# Reading a Strand-and-Helix Interface, One Change at a Time

Our target was a Peptidase S24/S26A/S26B/S26C domain-containing protein from Erythrobacteraceae, possibly just one domain of it. Our binder was a minibinder of 87 residues.

The target sequence: MFGFSISRVRGTSLAPQLPHGSIVLFRRRKGLARGDIVLVDHPELGRIVRKITTVGRRGNVYLAGMARDETSEEPSSRIARELVRGVKFGKLF

The starting binder: NLPILSPAQIAAIRKRLGRILRRFKKESGMSDKVFKKMSKAVKEAFDIIIKIGNRPGADEQITVDIAVYEDEDTGDVSVRTPLSLNN

Structure prediction before any mutation:
Amino acid sequence: MFGFSISRVRGTSLAPQLPHGSIVLFRRRKGLARGDIVLVDHPELGRIVRKITTVGRRGNVYLAGMARDETSEEPSSRIARELVRGVKFGKLF
Amino acid sequence: NLPILSPAQIAAIRKRLGRILRRFKKESGMSDKVFKKMSKAVKEAFDIIIKIGNRPGADEQITVDIAVYEDEDTGDVSVRTPLSLNN
Repeated sequence: MFGFSISRVRGTSLAPQLPHGSIVLFRRRKGLARGDIVLVDHPELGRIVRKITTVGRRGNVYLAGMARDETSEEPSSRIARELVRGVKFGKLF
Repeated sequence: NLPILSPAQIAAIRKRLGRILRRFKKESGMSDKVFKKMSKAVKEAFDIIIKIGNRPGADEQITVDIAVYEDEDTGDVSVRTPLSLNN
């Protein structure tokens, strides 16, 4: 099985690399790395697009622009890697 | 508000989509049969994203997932493309 997603991205959190309204291609990929732009099914925020800041050794990844502390009331930056739907492999504009 | 794309811009972007997909085929080693189905599905998904989102006042993140399966016994290739609207 091959997994792909195409998305029109909203927001400026990834500007200028991904401007508001960008159309982006994602593919399922086992390897994740710092700096990857990923499509994530976040438990609290739903489907979002974010950059990985850290790849944890125990199967977690950390996302930019979110809370890093488990005690925070804000949505967690820490995501199980299984919730990563895909990694950007192309930008249409 | 999301930028409104002209018909010429849409056509150019669709050509770029084709080039990106062909590059991915070469890099991934994807078979011709799987690629044909996948590329058709991704291009149709692009067209849907434009139809829904390339309008005055549109402001939603629109995502189409494409899952491509190959039956090991028959060699048949099937595609599933659920649409998602995200906040």

Every structure and every binding effect described here was computed, read from a structure prediction model's assessment of the interface, and nothing was measured.

## The site: an exposed strand and its greasy surroundings

The target offered a strand running from F2 to V9, and the binder's strand 1 lined up beside it. Binder residues I62, V64, I66 and V68 made backbone hydrogen bonds with target residues R8, I6, F4 and F2, in that order.

Around that strand the target was greasy: F2, F4, I6, I23, L25 and F89, plus L92 and F93 in its C-terminal tail. The binder's two helices covered this surface with I13, L17, I20 and F24 from helix 1, and V34, M38, F46 and I49 from helix 2.

The rim was different. It was rich in positive charge, with R8, R10, R27, R47 and R85. Binder D65 formed a salt bridge with R47 and a hydrogen bond to S5.

We went step by step, always comparing with the best design so far, the incumbent. Try guessing each result before you hear it.

## Helix 1 and the target's C-terminal tail

Step 1 was I13M, on helix 1. If the binder took on this change, its engagement with the target was predicted to be enhanced, so M13 joined the incumbent. I13 had rested against L92 and F93, and M13 did the same. Nearby, P3 picked up H20 and L5 picked up R8. Methionine is greasy like isoleucine but more flexible, which may have helped, though the contacts gave only a thin explanation.

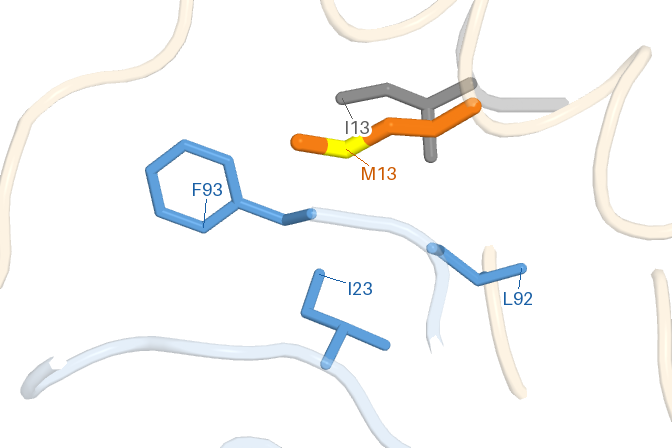
I13M in close-up, with the old side chain in gray, the new one in orange, and target residues I23, L92 and F93 in blue. Here and below, any dashes link polar atoms that lie close in one sampled model; the text follows the consensus of the predictions, so the two can differ.

Step 2 was F24W/I66M/S84T. For the binder in complex with the target, this was a predicted affinity-reducing change, and the incumbent stayed. F24 had sat among F4, R27 and F89; W24 kept all three and added F2. M66 kept the strand pairing with F4 and gained S5, while residue 84 stayed at the margin of R47 throughout. M30 lost its contact with F4, but V42 gained one. The contacts, then, did not explain the drop, and three changes together left no single culprit.

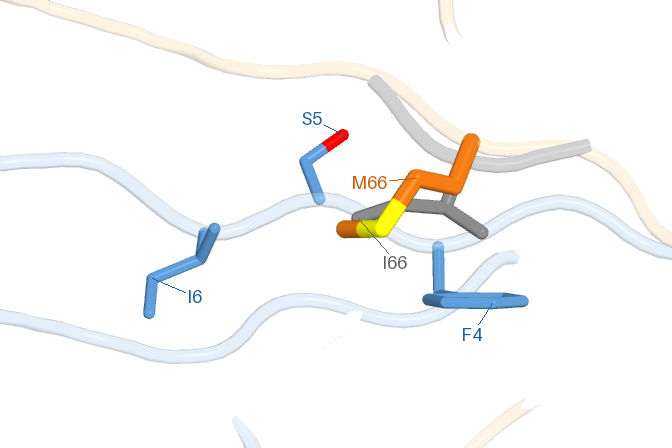
I66M in close-up, shown with target residues F4, S5 and I6.

Step 3 returned to helix 1 with M13L. The model said that this left the interface with the target intact, and with no gain predicted, M13 was kept. L13 still covered L92 and F93. The small contacts at P3 and L5 that had arrived with methionine vanished, while R16 gained a hydrogen bond to the backbone of L92. Leucine is another flexible, greasy side chain of similar size, which probably explains why it served about as well.

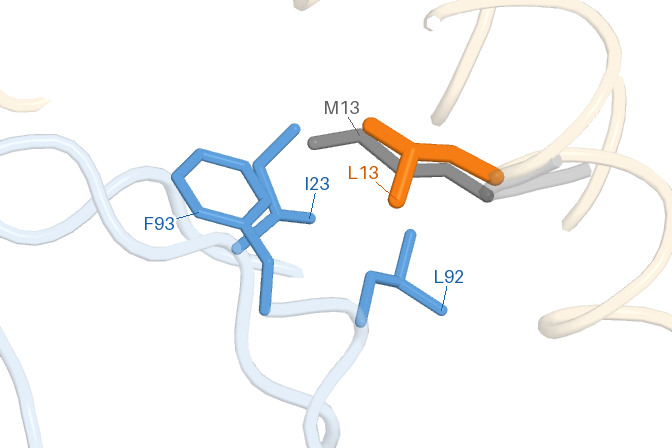
M13L in close-up, shown with target residues I23, L92 and F93.

## Strand 1 and the loop beside R10

Step 4 was L5I/V64I, one change in the N-terminal loop and one in the pairing strand. Should the binder carry the pair, its affinity for the target was predicted to hold steady, and neither change was carried forward. I5 stayed against R8, as L5 had. I64 kept the backbone pairing with I6, which doesn't depend on the side chain. I66 lost its side-chain contact with F4. Both swaps traded one greasy residue for another, so a quiet result was reasonable.

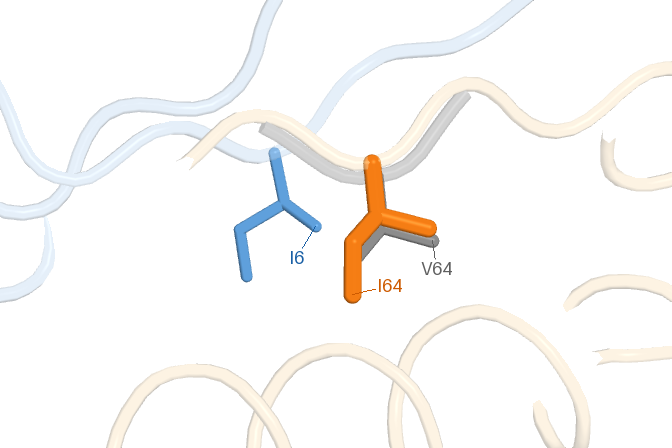
V64I in close-up, shown with target residue I6.

Step 5 was D59Y/V64I/N87Y. It seemed that these changes, when placed in the incumbent, were inconsequential for binding in the prediction, and the incumbent stood. By now D59 held R10 with both a backbone hydrogen bond and a salt bridge. Y59 gave up both and only grazed R10, while the backbone of Y87 made a new hydrogen bond to that same arginine. One anchor may have stood in for the other.

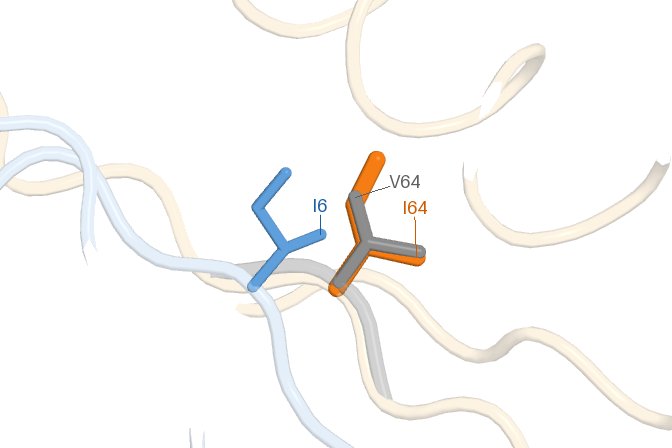
V64I in close-up, in the design that also carried D59Y and N87Y, shown with target residue I6.

## The two helices over the sheet

Step 6 was L17G/I50T. If the binder took on this pair, its engagement with the target was predicted to be impaired, and the incumbent was kept. L17, on helix 1, had covered L25 and L92. Glycine has no side chain, so G17 lost L25 and kept only a faint touch on L92. Residue 50, on helix 2, was at the edge of I23 before and after. The missing greasy bulk at 17 was the likelier cause, although the two changes were never separated.

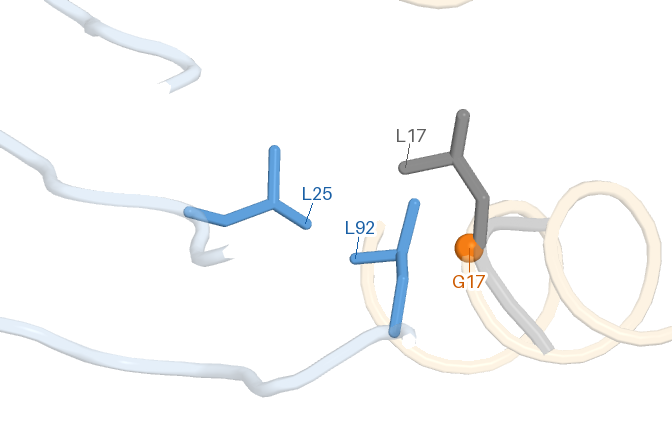
L17G in close-up, shown with target residues L25 and L92.

Step 7 was V42F/I50V/V64I. For the binder in complex with the target, this was a predicted affinity-enhancing change, and all three became part of the incumbent. V42, on helix 2, had lightly met I6 and L25; F42 lay firmly against F4, I6, L25 and F89. V50 and I64 kept the contacts of the residues they replaced. D65 also gained a salt bridge with R85, while G53 lost its backbone hydrogen bond to R8. The larger aromatic ring at 42 was the most visible gain, but this step alone could not give it the credit.

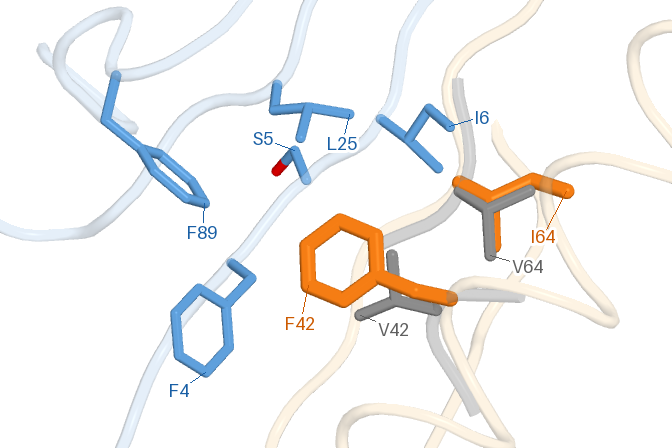
V42F and V64I in close-up, shown with target residues F4, S5, I6, L25 and F89.

Step 8 was F24L/F46K. The model said that the pair left the interface with the target intact, so the incumbent did not move. L24 still met F4, R27 and F89. K46, on helix 2, kept I6 but lost I23 and L92. Meanwhile L5 gained F93 and M13 gained I23, so neighboring greasy residues may have made up for what position 46 gave away.

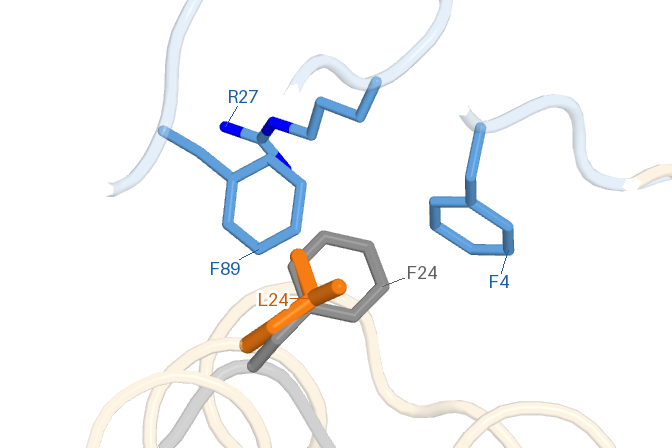
F24L in close-up, shown with target residues F4, R27 and F89.

## The edges around R47, R10 and F2

Step 9 was K43F/N86H. Should the binder carry both, its affinity for the target was predicted to hold steady, and neither was kept. Residue 43 had no lasting contact with the target as lysine or as phenylalanine. N86, on strand 3, had used its side chain to hydrogen-bond the backbone of R47; H86 lay against R47 instead. Contact with that arginine survived in another form, which fits the flat result.

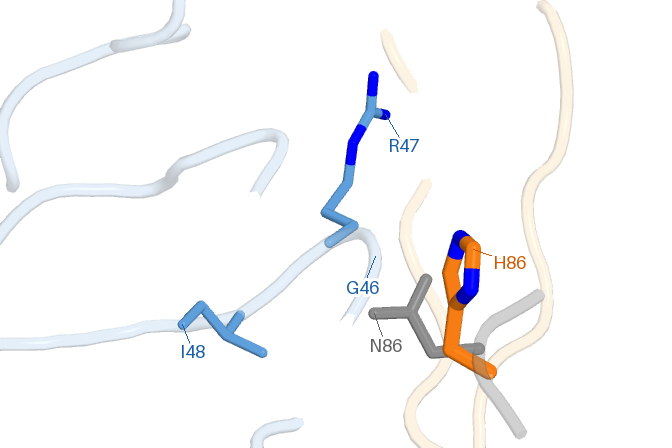
N86H in close-up, shown with target residues G46, R47 and I48.

Step 10 was L21T/D59P. It seemed that these changes, when placed in the incumbent, were inconsequential for binding as predicted, and both were left behind. T21 lost the contact L21 had made with F89, and P59 lost the entire hold on R10. But the neighboring E60 now formed a salt bridge with R10. A nearby negative charge had probably taken over the job.

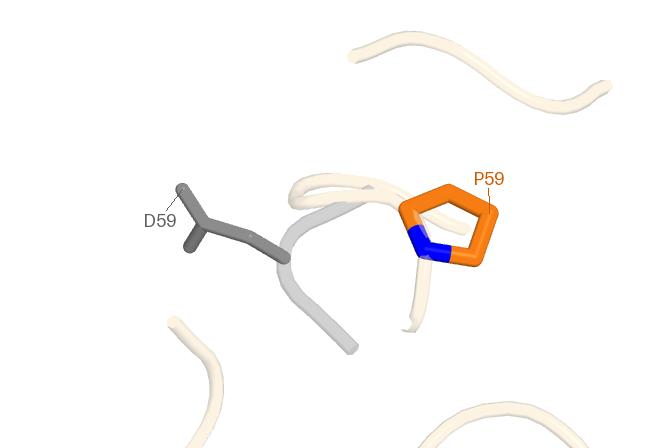
D59P in close-up, with the old binder laid onto the new pose and no target residue close enough to be drawn.

Step 11 was I48E/A67D. If the binder took on this pair, its engagement with the target was predicted to be enhanced, and both changes entered the incumbent. Residue 48, on helix 2, had no lasting target contact before or after. D67, on strand 1, lightly brushed F2, G3 and F4, where A67 had brushed only F2. F42 even lost its contact with F89. The contacts did not account for the gain. Two added negative charges may suit a target so rich in arginine, but that is only an inference.

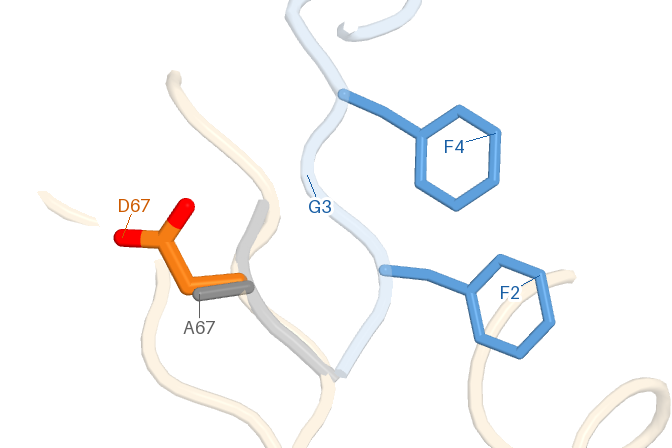
A67D in close-up, shown with target residues F2, G3 and F4.

## Aromatics, the N-terminus and the strand's center

Step 12 was L21F/F24Y/S84T. For the binder in complex with the target, this was a predicted affinity-reducing change, and the incumbent remained. F21 reached F4 and F89, more than L21 had managed. Y24 kept F4, R27 and F89, and T84 kept the hydrogen bond to R47. I20, however, lost G90. Tyrosine brings a polar hydroxyl into a largely greasy area, a possible cost, but the three changes could not be told apart.

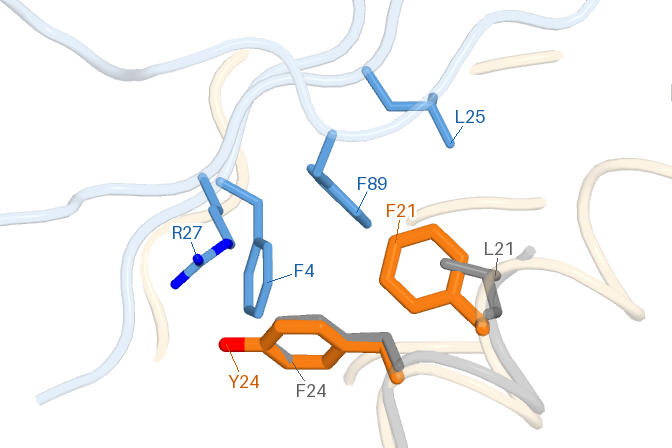
F24Y and L21F in close-up, shown with target residues F4, L25, R27 and F89.

Step 13 was N1K, at the binder's first residue. The model said that this left the interface with the target intact, and N1 was retained. Asparagine had made a backbone hydrogen bond to H20, and so did K1. Because that bond came from the backbone, the side chain probably mattered little.

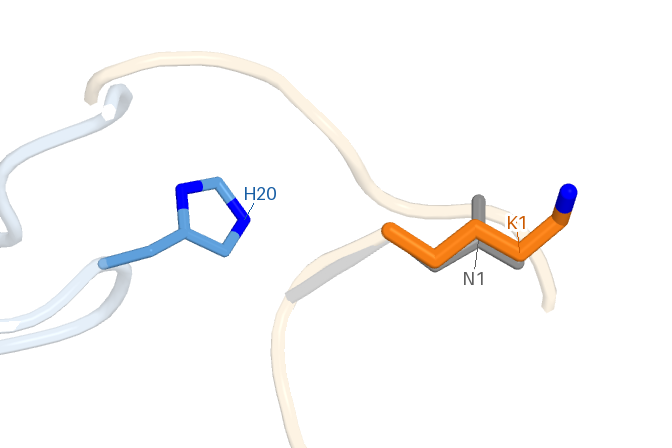
N1K in close-up, shown with target residue H20.

Step 14 was P3T/I66K. Should the binder carry this pair, its affinity for the target was predicted to fall, and by a large margin, so the incumbent held. T3 kept the backbone hydrogen bond to R8. K66 kept the strand pairing and still lay against F4, yet M30 lost F4, F46 lost I23, and N1 lost H20. A charged lysine in the middle of greasy surroundings was the likelier problem, though P3T was never tested alone.

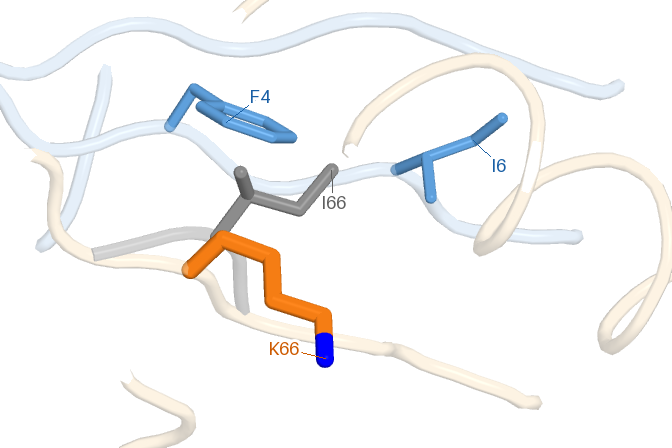
I66K in close-up, shown with target residues F4 and I6.

## Helix 2 above F4, I6 and L25

Step 15 was F42L, a single change. It seemed that this, when placed in the incumbent, was unfavorable to binding in the prediction, and F42 stayed. Phenylalanine had covered F4, I6 and L25; leucine kept F4 and I6 but lost L25. The smaller side chain probably filled the space less well. Since nothing else was altered, this step spoke directly for phenylalanine over leucine at 42.

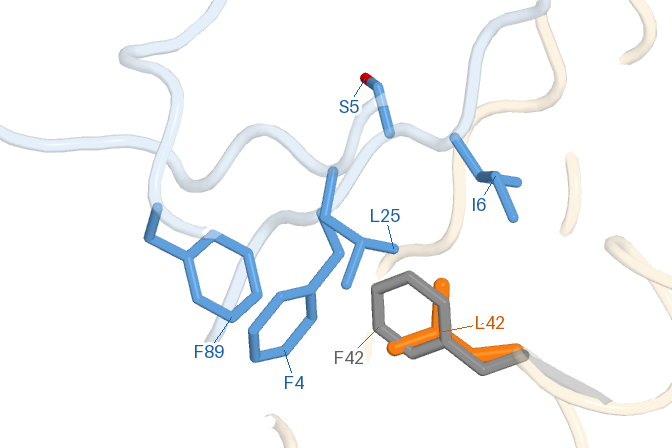
F42L in close-up, shown with target residues F4, S5, I6, L25 and F89.

Step 16 was F46Y/I49K. If the binder took on both, its engagement with the target was predicted to be badly impaired, and the incumbent was kept. F46 had covered I6, I23 and L92, but Y46 only skimmed I6. I49 had covered I6 and R8, and K49 held neither. Lysine swaps a greasy side chain for a positive charge near R8, which should be unwelcome. The pair was not split, so the blame remains shared.

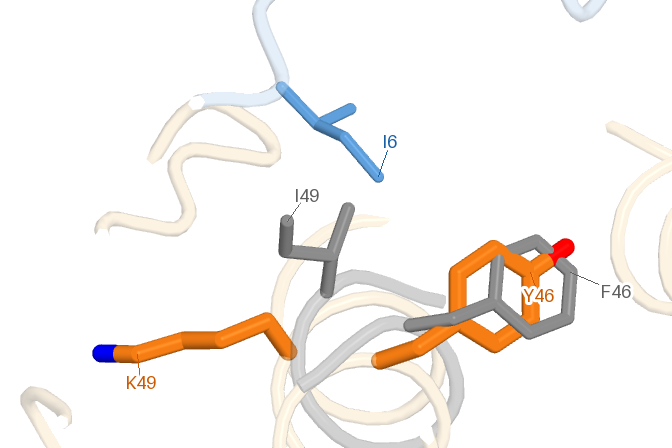
F46Y and I49K in close-up, with the old binder laid onto the new pose, shown with target residue I6.

## Back to H20, R10 and the C-terminal tail

Step 17 was L2F/L21P/T63D. For the binder in complex with the target, this was a predicted affinity-neutral change, and none of it was adopted. L2 had met only R8, while F2 of the binder spread over R8, R10, H20 and G21 of the target. P21 lost its faint touch on F89. D63 kept the hydrogen bond to S7 and the contact with R47. Against the gains, N1 lost H20, I20 lost G90 and M30 lost F4, so gains and losses may have balanced.

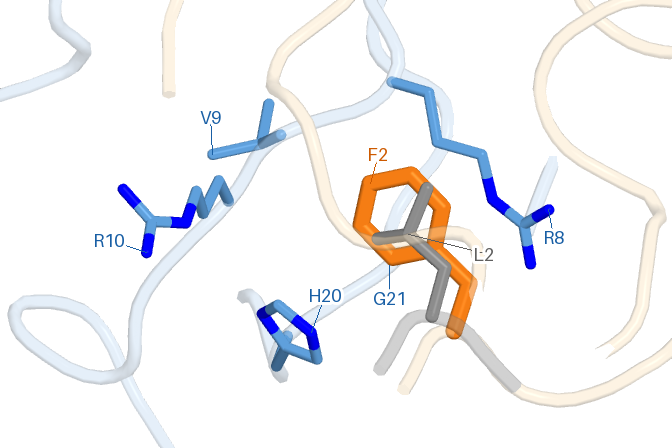
L2F in close-up, shown with target residues R8, V9, R10, H20 and G21.

Step 18 was E60M. The model said that this left the interface with the target intact, and E60 was kept. Glutamate had only grazed R8 and R10, and methionine did likewise. Losing the negative charge probably cost little because D59 was still there to hold R10.

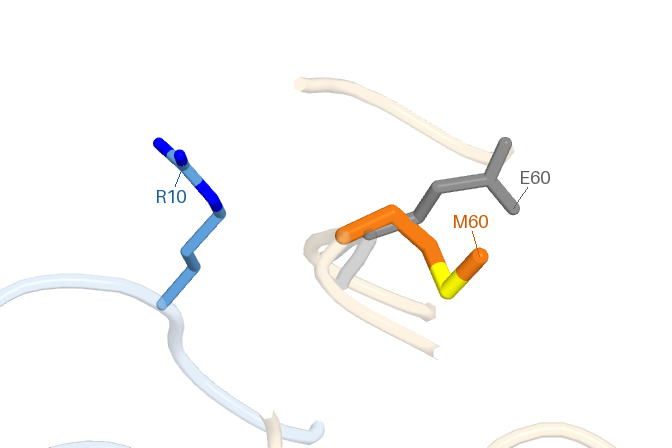
E60M in close-up, shown with target residue R10.

Step 19 was M13G/D59E/S84N. Should the binder carry all three, its affinity for the target was predicted to fall, and the incumbent stood. G13 kept only traces of L92 and F93. E59 kept its backbone hydrogen bond to R10 but lost the salt bridge, and N84 lost the hydrogen bond to R47. The loss of a whole side chain at 13 likely contributed, but three contacts weakened at once.

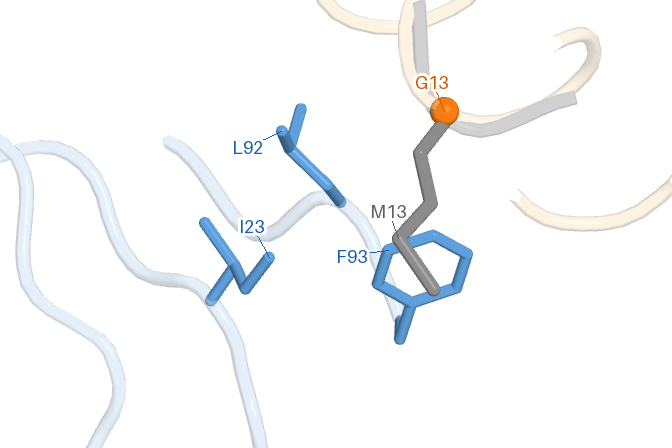
M13G in close-up, shown with target residues I23, L92 and F93.

The overall best was therefore the design that emerged from step 11. It carried I13M, V42F, I48E, I50V, V64I and A67D, and it was predicted to bind far better than the start.

The final binder: NLPILSPAQIAAMRKRLGRILRRFKKESGMSDKVFKKMSKAFKEAFDEIVKIGNRPGADEQITIDIDVYEDEDTGDVSVRTPLSLNN

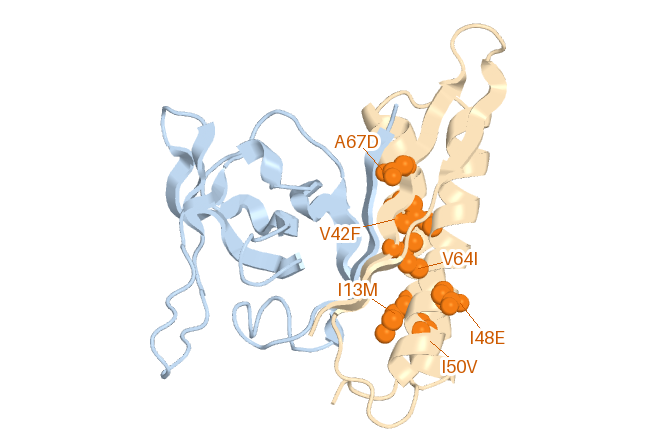
The whole final complex, with the target in pale blue, the binder in pale orange, and the side chains that differ from the start as orange spheres.

## What this target wants from a binder

The predictions favored a strand laid beside F2 to V9, with greasy helix residues closing over it. Position 42 gave the clearest lesson: phenylalanine, covering F4, I6 and L25, was preferred to leucine. Position 13, facing L92 and F93, favored methionine over isoleucine, with leucine about equal; glycine appeared only in a weaker combination.

Other lessons carry more doubt. Leucine at 17 and isoleucine at 66 and 49 look worth keeping greasy, since glycine at 17 and lysine at 66 or 49 each appeared in a design predicted to be worse, though always with company. Position 24 accepted leucine alongside F46K, while tryptophan and tyrosine appeared only in weaker combinations. Position 46 is unsettled: lysine was tolerated in one pair, and tyrosine sat in a much weaker one.

At the rim, the predictions favored keeping a negative charge near R10, but not insisting on one exact residue, because changes at 59 or 60 were often absorbed by neighbors. D65, facing R47 and R85, was never altered, so its value is inferred from its contacts alone. Positions 1, 21, 43 and 60 showed room for variation, although F21 appeared in a weaker combination.

What to avoid, on this evidence, is placing positive charge in the greasy center or stripping away side chains that cover it. A longer contact list is no guarantee either: step 2 added contacts and was still predicted to be worse.